# Substitutions in a minibinder against a Kineococcus acetyltransferase

The starting design is an 89-residue helical minibinder that rests its first and third helices against a GCN5-related N-acetyltransferase from Kineococcus.

Target sequence: MTGGVNLSIHERKLGDPDLDQLVAAAVAELNRRYRQPGEPDDEYDLAEDAVCLVAHVDGEPAGCIAREPVTEPGWSGCAEMKRVFVHERFRGLGVASALVAAFEDAARADGFTRVRLETGTKQPEAVALYEKLGYERSATPFGPWADSPLSICCTKSL

Starting design: SDEEDDDAPVDVEEFRELYEMLVKLLPVLEKVEKMLGKELMKPEDAAAAKALIEKYPGGDFDPTAREMREVKRLVNRFEKKIYLGMMLN

Modelled complex:
């Protein structure tokens, strides 16, 4: 973990204050992007147990990632990558790449053989990152948002 | 009076793009609401989207300024709900 910052990554459970702070920051970013005059910001609840990793940069919570098993038929041994977020203060430091690498190592250790993810058409930097890390766009969409024109589905063999 | 002058000029191409997006987004959110058993759209927004879509089935657009404001509002809110869902679910 070099490159001029002190980066650490640890597993954290739902309810962890650093994870909660990062999820709240991600929602706040979406609220700012979509805010309209006279309309309230959206709120949300975390709904699922997941294996969550949190990255710290110089002791500050900088980003997160989550893994869930995929239970849909045809996806045996697949992990879903979710909740990928890096706080804007810590972008450009390799945090997202490090989180994905740690995600993949943990998924391999737990016996997963594939990863899938959904990301948005208006997040081209995320798409570029995943492609650089060896993820491929799926010609067949998957997941709850498969029919959305905003969804890009990607997979990788571990 | 309001700042939403219904006689104001409307960029018809912009309206078409937003309308076509709305046509695609509404059924996605309806499907996911059923799958999750959760309300993602306010009922009044879903009704407003259906009404607007049903008004222009042939695609020969002559929107009012009010309709342009409405389609912008609905697409903005529906896109946000989809991005929240992809990020958090």
């Amino acid at each position: 973990m070099t490159g001029g910052v002190n980066l650490s990554i640890h597993e954290r459970k739902l309810g962890d204050p650093d994870l909660d702070q990062l999820v709240a920051a991600a929602v706040a970013e979406l609220n700012r992007r979509y805010r309209q005059p006279g309309e309230p910001d959206d709120e949300y609840d975390l709904a699922e147990d997941a294996v969550c990793l949190v990255a710290h940069v110089d002791g500050e919570p900088a980003g997160c990632i989550a893994r869930e098993p995929v239970t849909e038929p045809g996806w045996s041994g697949c992990a879903e990558m979710k909740r990928v977020f890096v706080h804007e203060r810590f972008r450009g430091l390799g945090v997202a790449s490090a989180l994905v690498a740690a995600f993949e190592d943990a998924a391999r250790a737990d016996g997963f053989t594939r990863v899938r993810l959904e990301t948005g058409t208006k997040q081209p930097e995320a798409v570029a990152l995943y492609e650089k890390l060896g993820y491929e766009r799926s010609a067949t969409p998957f997941g709850p948002w498969a029919d959305s024109p905003l969804s890009i589905c990607c997979t990788k063999s571990l | 009076s309001d700042e939403e002058d219904d006689d104001a000029p409307v960029d018809v191409e912009e309206f078409r793009e937003l309308y076509e997006m709305l046509v695609k987004l509404l059924p996605v959110l309806e499907k996911v609401e059923k799958m999750l058993g959760k309300e993602l759209m306010k009922p009044e927004d879903a009704a407003a989207a259906k009404a607007l879509i049903e008004k222009y089935p042939g695609g020969d657009f002559d929107p009012t300024a009010r309709e342009m404001r409405e389609v912008k509002r609905l697409v903005n809110r529906f896109e946000k709900k989809i991005y929240l869902g992809m990020m958090l679910n």

Binder helix 1 lays L25, V28, L29 and V32 along the target loop from P144 to L150. Helix 3 meets target Y34, E39, D42 and K122 with polar and charged side chains, then turns largely hydrophobic from I82 to L88. All structures and binding outcomes here are computer predictions, not measurements. Each design is compared with its parent, the best design so far.

## Design 1: N89Y

N89Y, at the binder's C-terminus, is predicted to improve binding. Tyrosine keeps asparagine's backbone hydrogen bond to target K82, so its own contacts do not explain the gain. Elsewhere, binder M87 picks up target V27. This design becomes the parent.

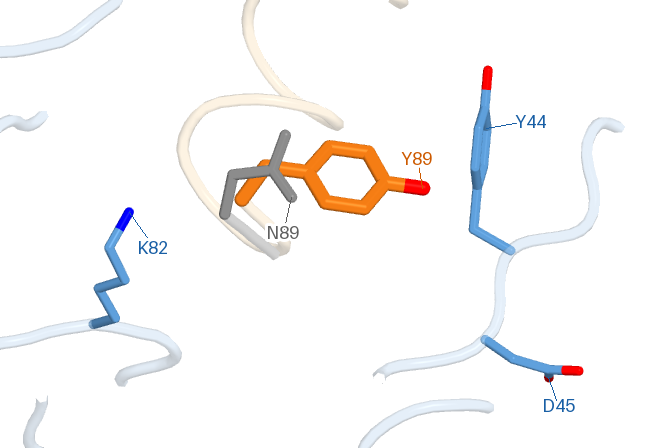
N89Y, with the old side chain in gray, the new in orange, and target Y44, D45 and K82 in blue. These views use one predicted model apiece and draw its polar contacts as dashes; the text counts only contacts that most of the models share.

## Design 2: R77E and L84N

R77E and L84N in helix 3 are predicted to impair binding severely. Position 77 gives up a salt bridge to target D42 and, despite a new hydrogen bond to Q36, puts negative charge near target E39. N84 bonds to target N31 but loses leucine's hydrophobic contact with V27. Repulsion and poorer packing may both contribute.

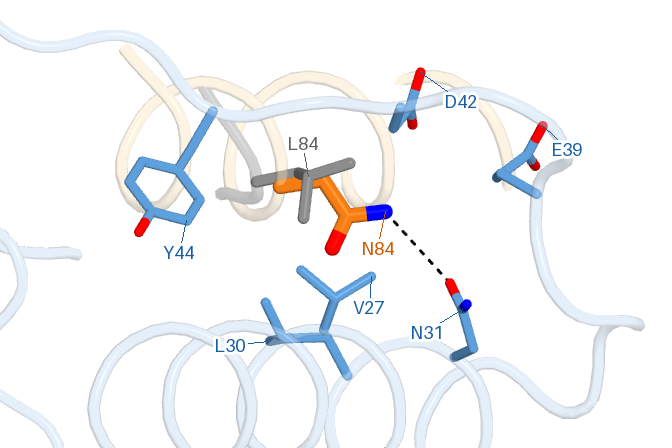
L84N beside target V27, L30 and N31.

## Design 3: V32I and E79D

Together, V32I and E79D are predicted to impair binding. In helix 1, the larger isoleucine keeps target W145 but loses P144, and binder L29 comes away from W145. D79 retains glutamate's contacts with target Y34, K122 and L150, making V32I the likelier cause.

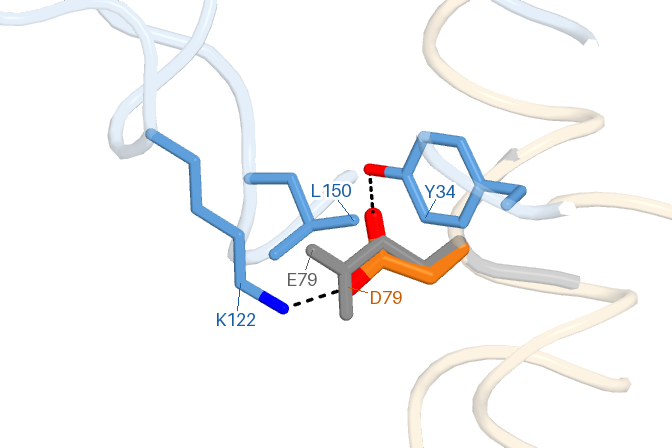
E79D with target Y34, K122 and L150.

## Design 4: K42M and E79D

Combining K42M with E79D leaves predicted binding about the same. Binder loop residue 42 only grazes target P40 as lysine and has no lasting contact as methionine. The shorter acid at 79 still hydrogen-bonds to target Y34 and pairs with K122, which suggests that either acid serves.

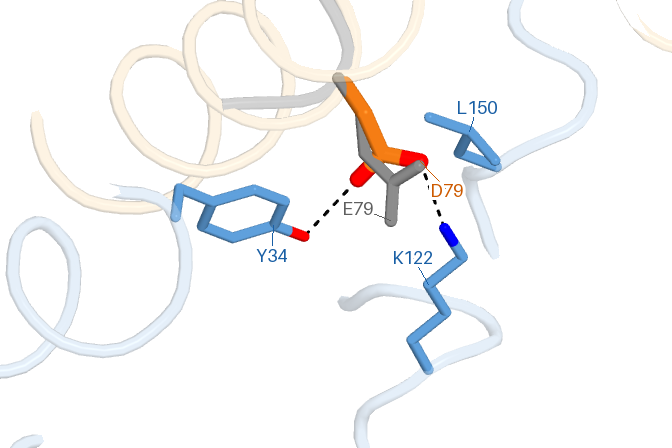
E79D facing target Y34, K122 and L150.

## Design 5: M87L and Y89F

M87L and Y89F make little difference to predicted binding. Near the end of helix 3, leucine stays against target A26 and trades V27 for R83. F89 keeps the bond to target K82, which comes from the binder's backbone and needs no tyrosine hydroxyl.

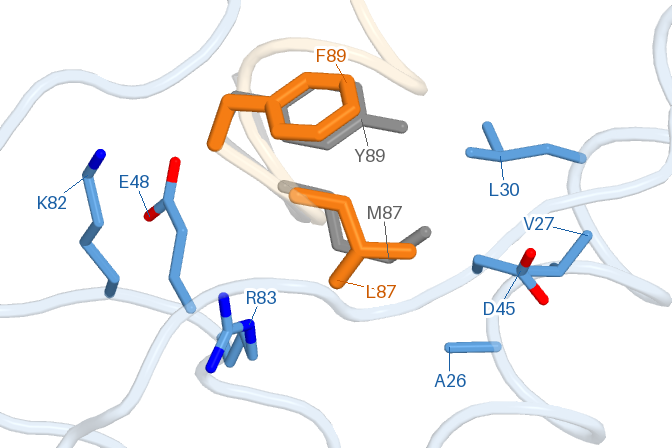
M87L and Y89F among target A26, V27, K82 and R83.

## Design 6: M86Q and Y89M

With M86Q and Y89M, predicted binding is essentially unchanged. Glutamine remains against target W145 and replaces methionine's other packing with hydrogen bonds to S151 and the T119 backbone. M89 adds contacts with target Y44, P144 and W145. Losses elsewhere, including binder R73's salt bridge to target E39, may offset these additions.

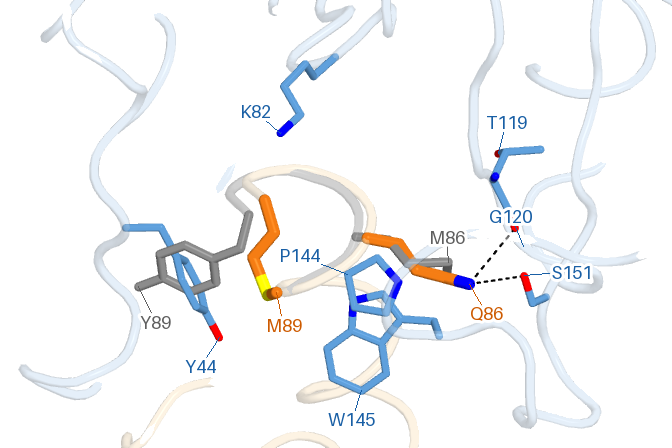
M86Q and Y89M with target Y44, T119, W145 and S151.

## Design 7: K81R and G85I

K81R and G85I, both in helix 3, are predicted to impair binding greatly. Arginine keeps the positive charge but loses lysine's salt bridge to target D42. Isoleucine presses against target W145, which glycine hardly reaches. Its branched bulk may keep the helix from seating, though the two effects cannot be separated here.

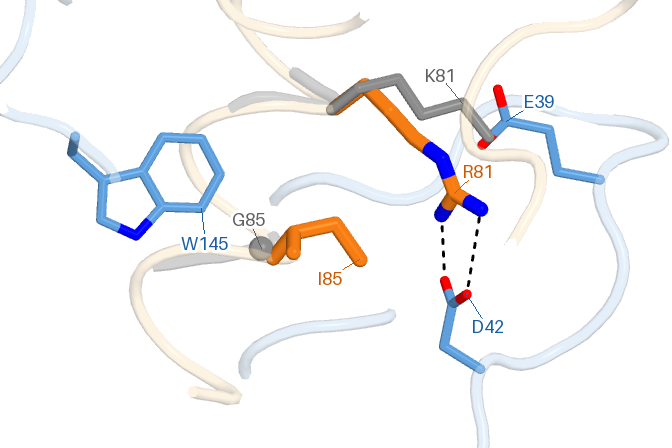
K81R and G85I near target E39, D42 and W145, with the old binder laid onto the new pose.

## Design 8: R73K and E79R

The pair R73K and E79R is predicted to impair binding. K73 touches target Q36 instead of pairing with E39. R79 still lies against target Y34 and L150, but the hydrogen bond to Y34 and salt bridge to K122 disappear. A positive charge probably suits this spot beside a lysine poorly.

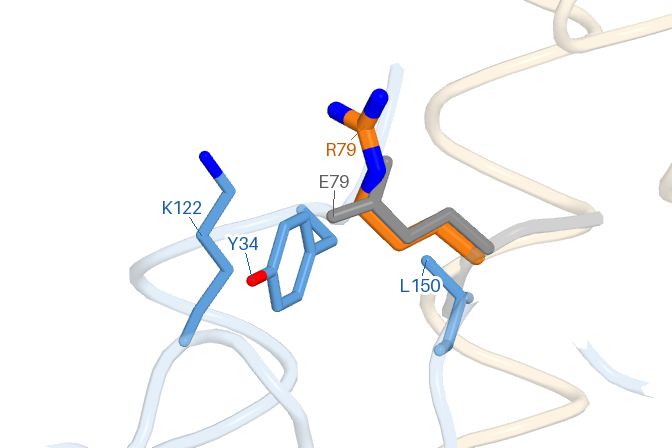
E79R next to target Y34, K122 and L150.

## Design 9: L25V and Y89R

Introducing L25V and Y89R is predicted to impair binding. The shorter valine in helix 1 reaches target P149 but no longer L150. R89 loses the backbone bond to target K82 and only brushes that residue and D45. Either loss could account for the result.

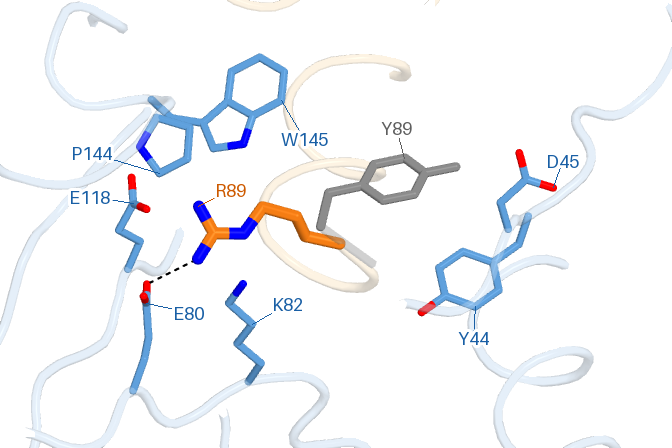
Y89R near target Y44, D45 and K82.

## Design 10: D2E

D2E has no appreciable effect on predicted binding. Neither acid, at the binder's N-terminal end, holds a target contact. Binder N76's hydrogen bond to target Q36 vanishes even here, so small changes far from a substitution deserve little weight.

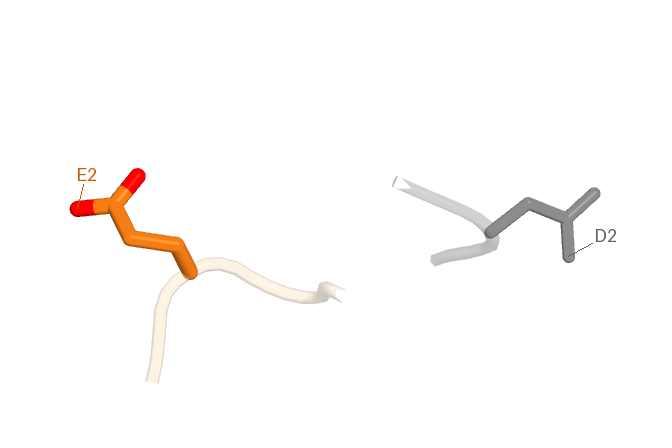
D2E, with the old binder laid onto the new pose and no target residue close enough to draw.

## Design 11: K80G

On its own, K80G is predicted to impair binding. From helix 3, lysine hydrogen-bonds to target N31, lies along Y34 and forms a salt bridge with D42. Glycine leaves only glancing contact with target Y34 and Q36. The lost interactions likely explain the cost, and glycine may also loosen the helix.

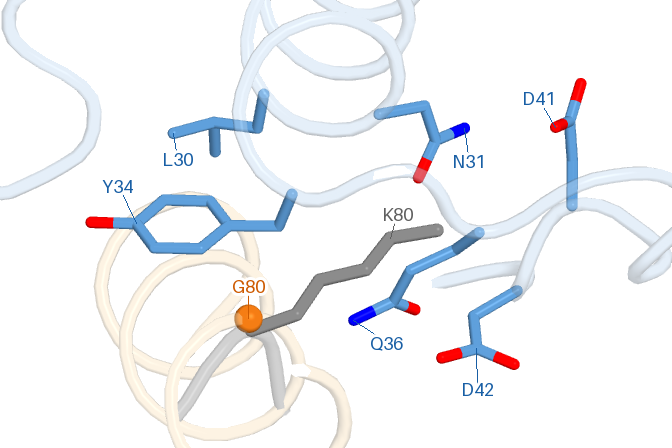
K80G among target N31, Y34, Q36 and D42.

## Design 12: K72Y and L88Y

K72Y and L88Y in helix 3 are predicted to impair binding. Position 72 scarcely meets target Q36 before or after, which points toward position 88. There, tyrosine keeps target Y44 and gains packing with V23 and R83, but loses V27 and the backbone hydrogen bond to R83. The ring may be too large to sit as leucine does.

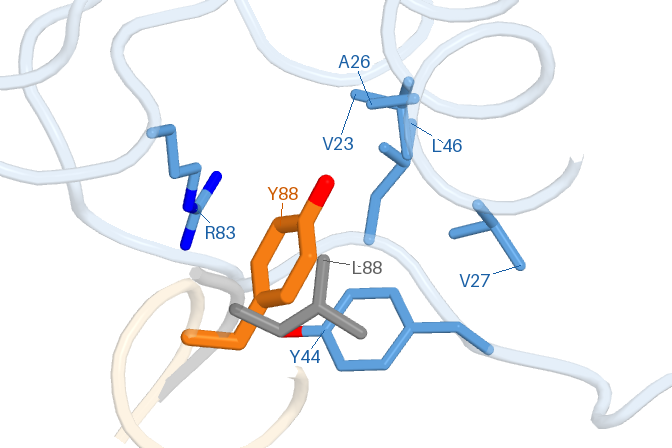
L88Y with target V23, V27, Y44 and R83.

## Design 13: L29K and Y89F

L29K with Y89F is predicted to impair binding sharply. Leucine in helix 1 rests on target W145, whereas lysine finds no stable partner. F89 keeps its bond to target K82 and appears tolerated in design 5, so the charge on helix 1's hydrophobic face is the probable cause.

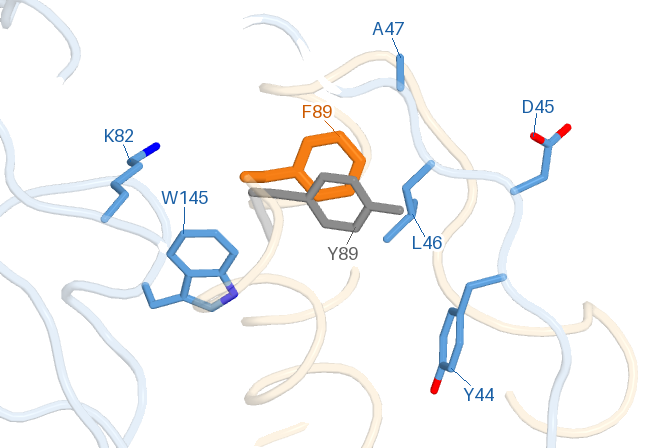
Y89F beside target Y44, D45 and K82.

## Design 14: Y83A

After Y83A, predicted binding stays roughly level. Tyrosine reaches from helix 3 to target L30, G120, Q123 and L150 and hydrogen-bonds to the backbone of T121 and K122. Alanine touches only target L30 and Y34. The contacts do not explain why losing so much costs so little.

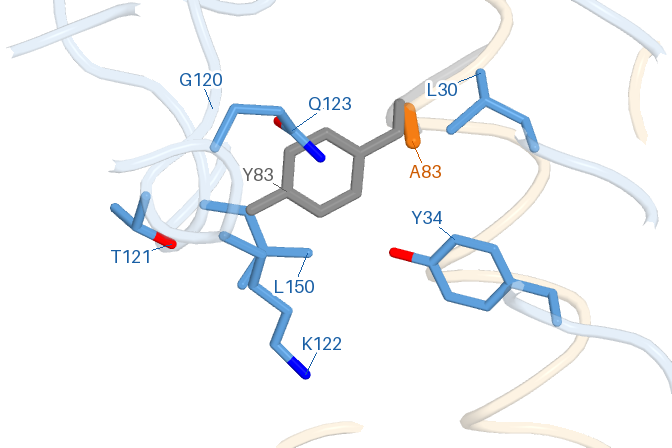
Y83A amid target L30, Y34, T121, K122 and Q123.

## Design 15: L88N

The single substitution L88N is predicted to impair binding. Leucine sits against target V27 and Y44, while asparagine instead hydrogen-bonds to the backbone of target M81, R83 and E118. Binder L84 and M87 also lose target V27. The new polar bonds apparently do not repay the lost hydrophobic packing.

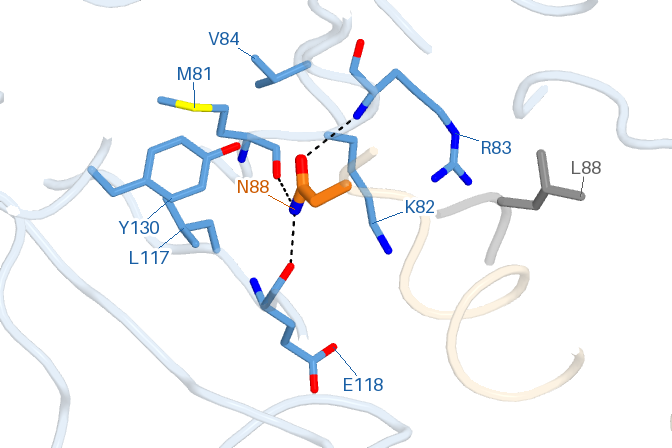
L88N near target M81, K82, R83 and E118, with the old binder laid onto the new pose.

## Design 16: G85V

G85V is predicted to impair binding. Valine adds packing with target Y44 and W145, but binder L29 loses W145 and binder R73 loses target E39. Taken with design 7, this suggests that a branched side chain at 85 disturbs the fit even as it adds contact.

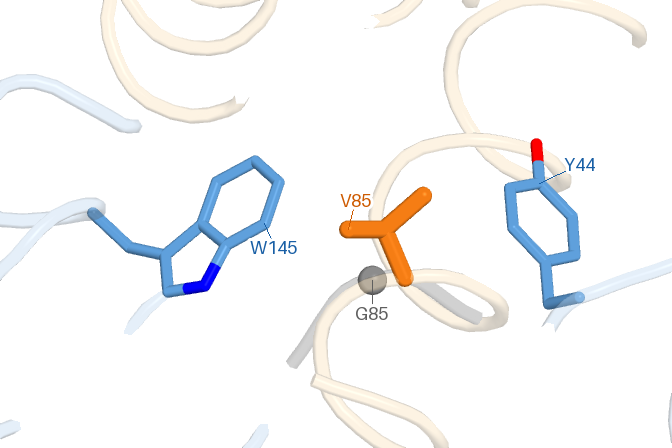
G85V with target Y44 and W145.

## Design 17: L25F and E79D

L25F and E79D are predicted neither to improve nor to impair binding. Phenylalanine covers target P149 and L150 as leucine does. D79 loses target L150 but retains its bonds to Y34 and K122, again suggesting that the acid group matters more than side-chain length.

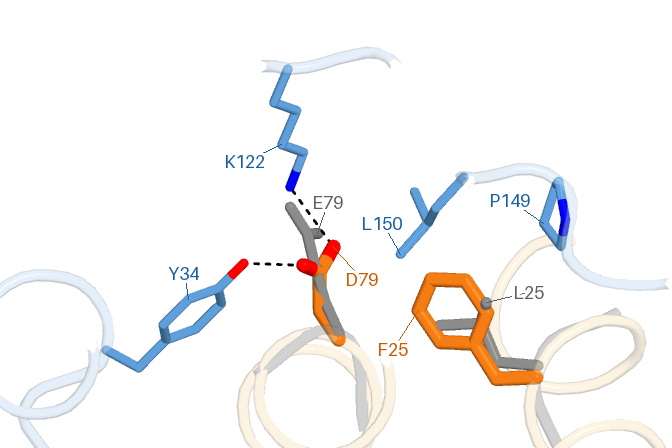
L25F and E79D against target Y34, K122, P149 and L150.

## Design 18: I82T and M87F

I82T and M87F in helix 3 are predicted to improve binding. Threonine preserves isoleucine's contacts with target W145 and L150. Phenylalanine keeps target A26 and exchanges V27 for R83 and F85, giving its ring an aromatic neighbor. That packing is a plausible source of the gain, but neither substitution is tested alone. Both are carried forward.

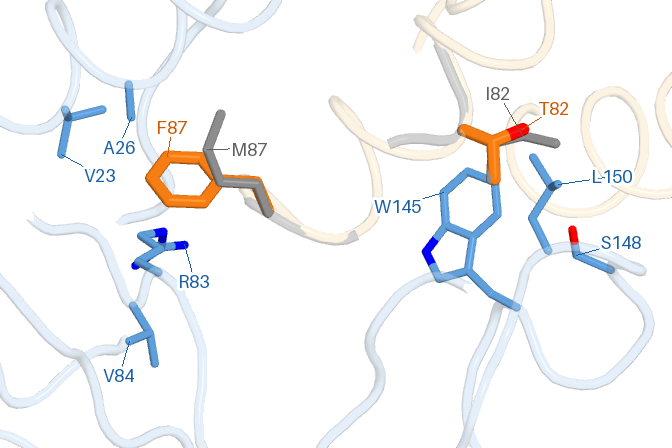
I82T and M87F with target A26, R83, W145 and L150.

## The final design

Design 18 is the best overall. It carries N89Y, I82T and M87F and is predicted to bind far better than the starting design.

Final sequence: SDEEDDDAPVDVEEFRELYEMLVKLLPVLEKVEKMLGKELMKPEDAAAAKALIEKYPGGDFDPTAREMREVKRLVNRFEKKTYLGMFLY

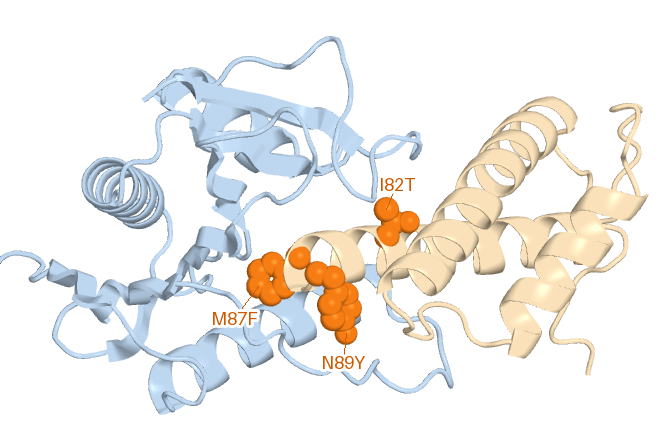
The final complex, with the target pale blue, the binder pale orange and side chains that differ from the start as orange spheres.

## What this target wants from a binder

The predictions favor a hydrophobic helix 1 face against target P144, W145, P149 and L150: leucine or phenylalanine at 25, leucine at 29 and valine at 32. On helix 3, they favor an acid at 79 for target Y34 and K122, with R77, K80 and K81 facing the target's acidic E39 and D42. Toward the C-terminus, they favor leucine at 84 and 88, phenylalanine at 87 together with threonine at 82, and tyrosine at 89, where phenylalanine and methionine also seem tolerated. Binder Y83 appears dispensable despite its extensive contacts.

Single substitutions argue against glycine at 80, valine at 85 and asparagine at 88. Paired substitutions suggest, less firmly, avoiding charge reversal at 77 or 79, positive charge at 29 or 89, asparagine at 84 and a bulky ring at 88.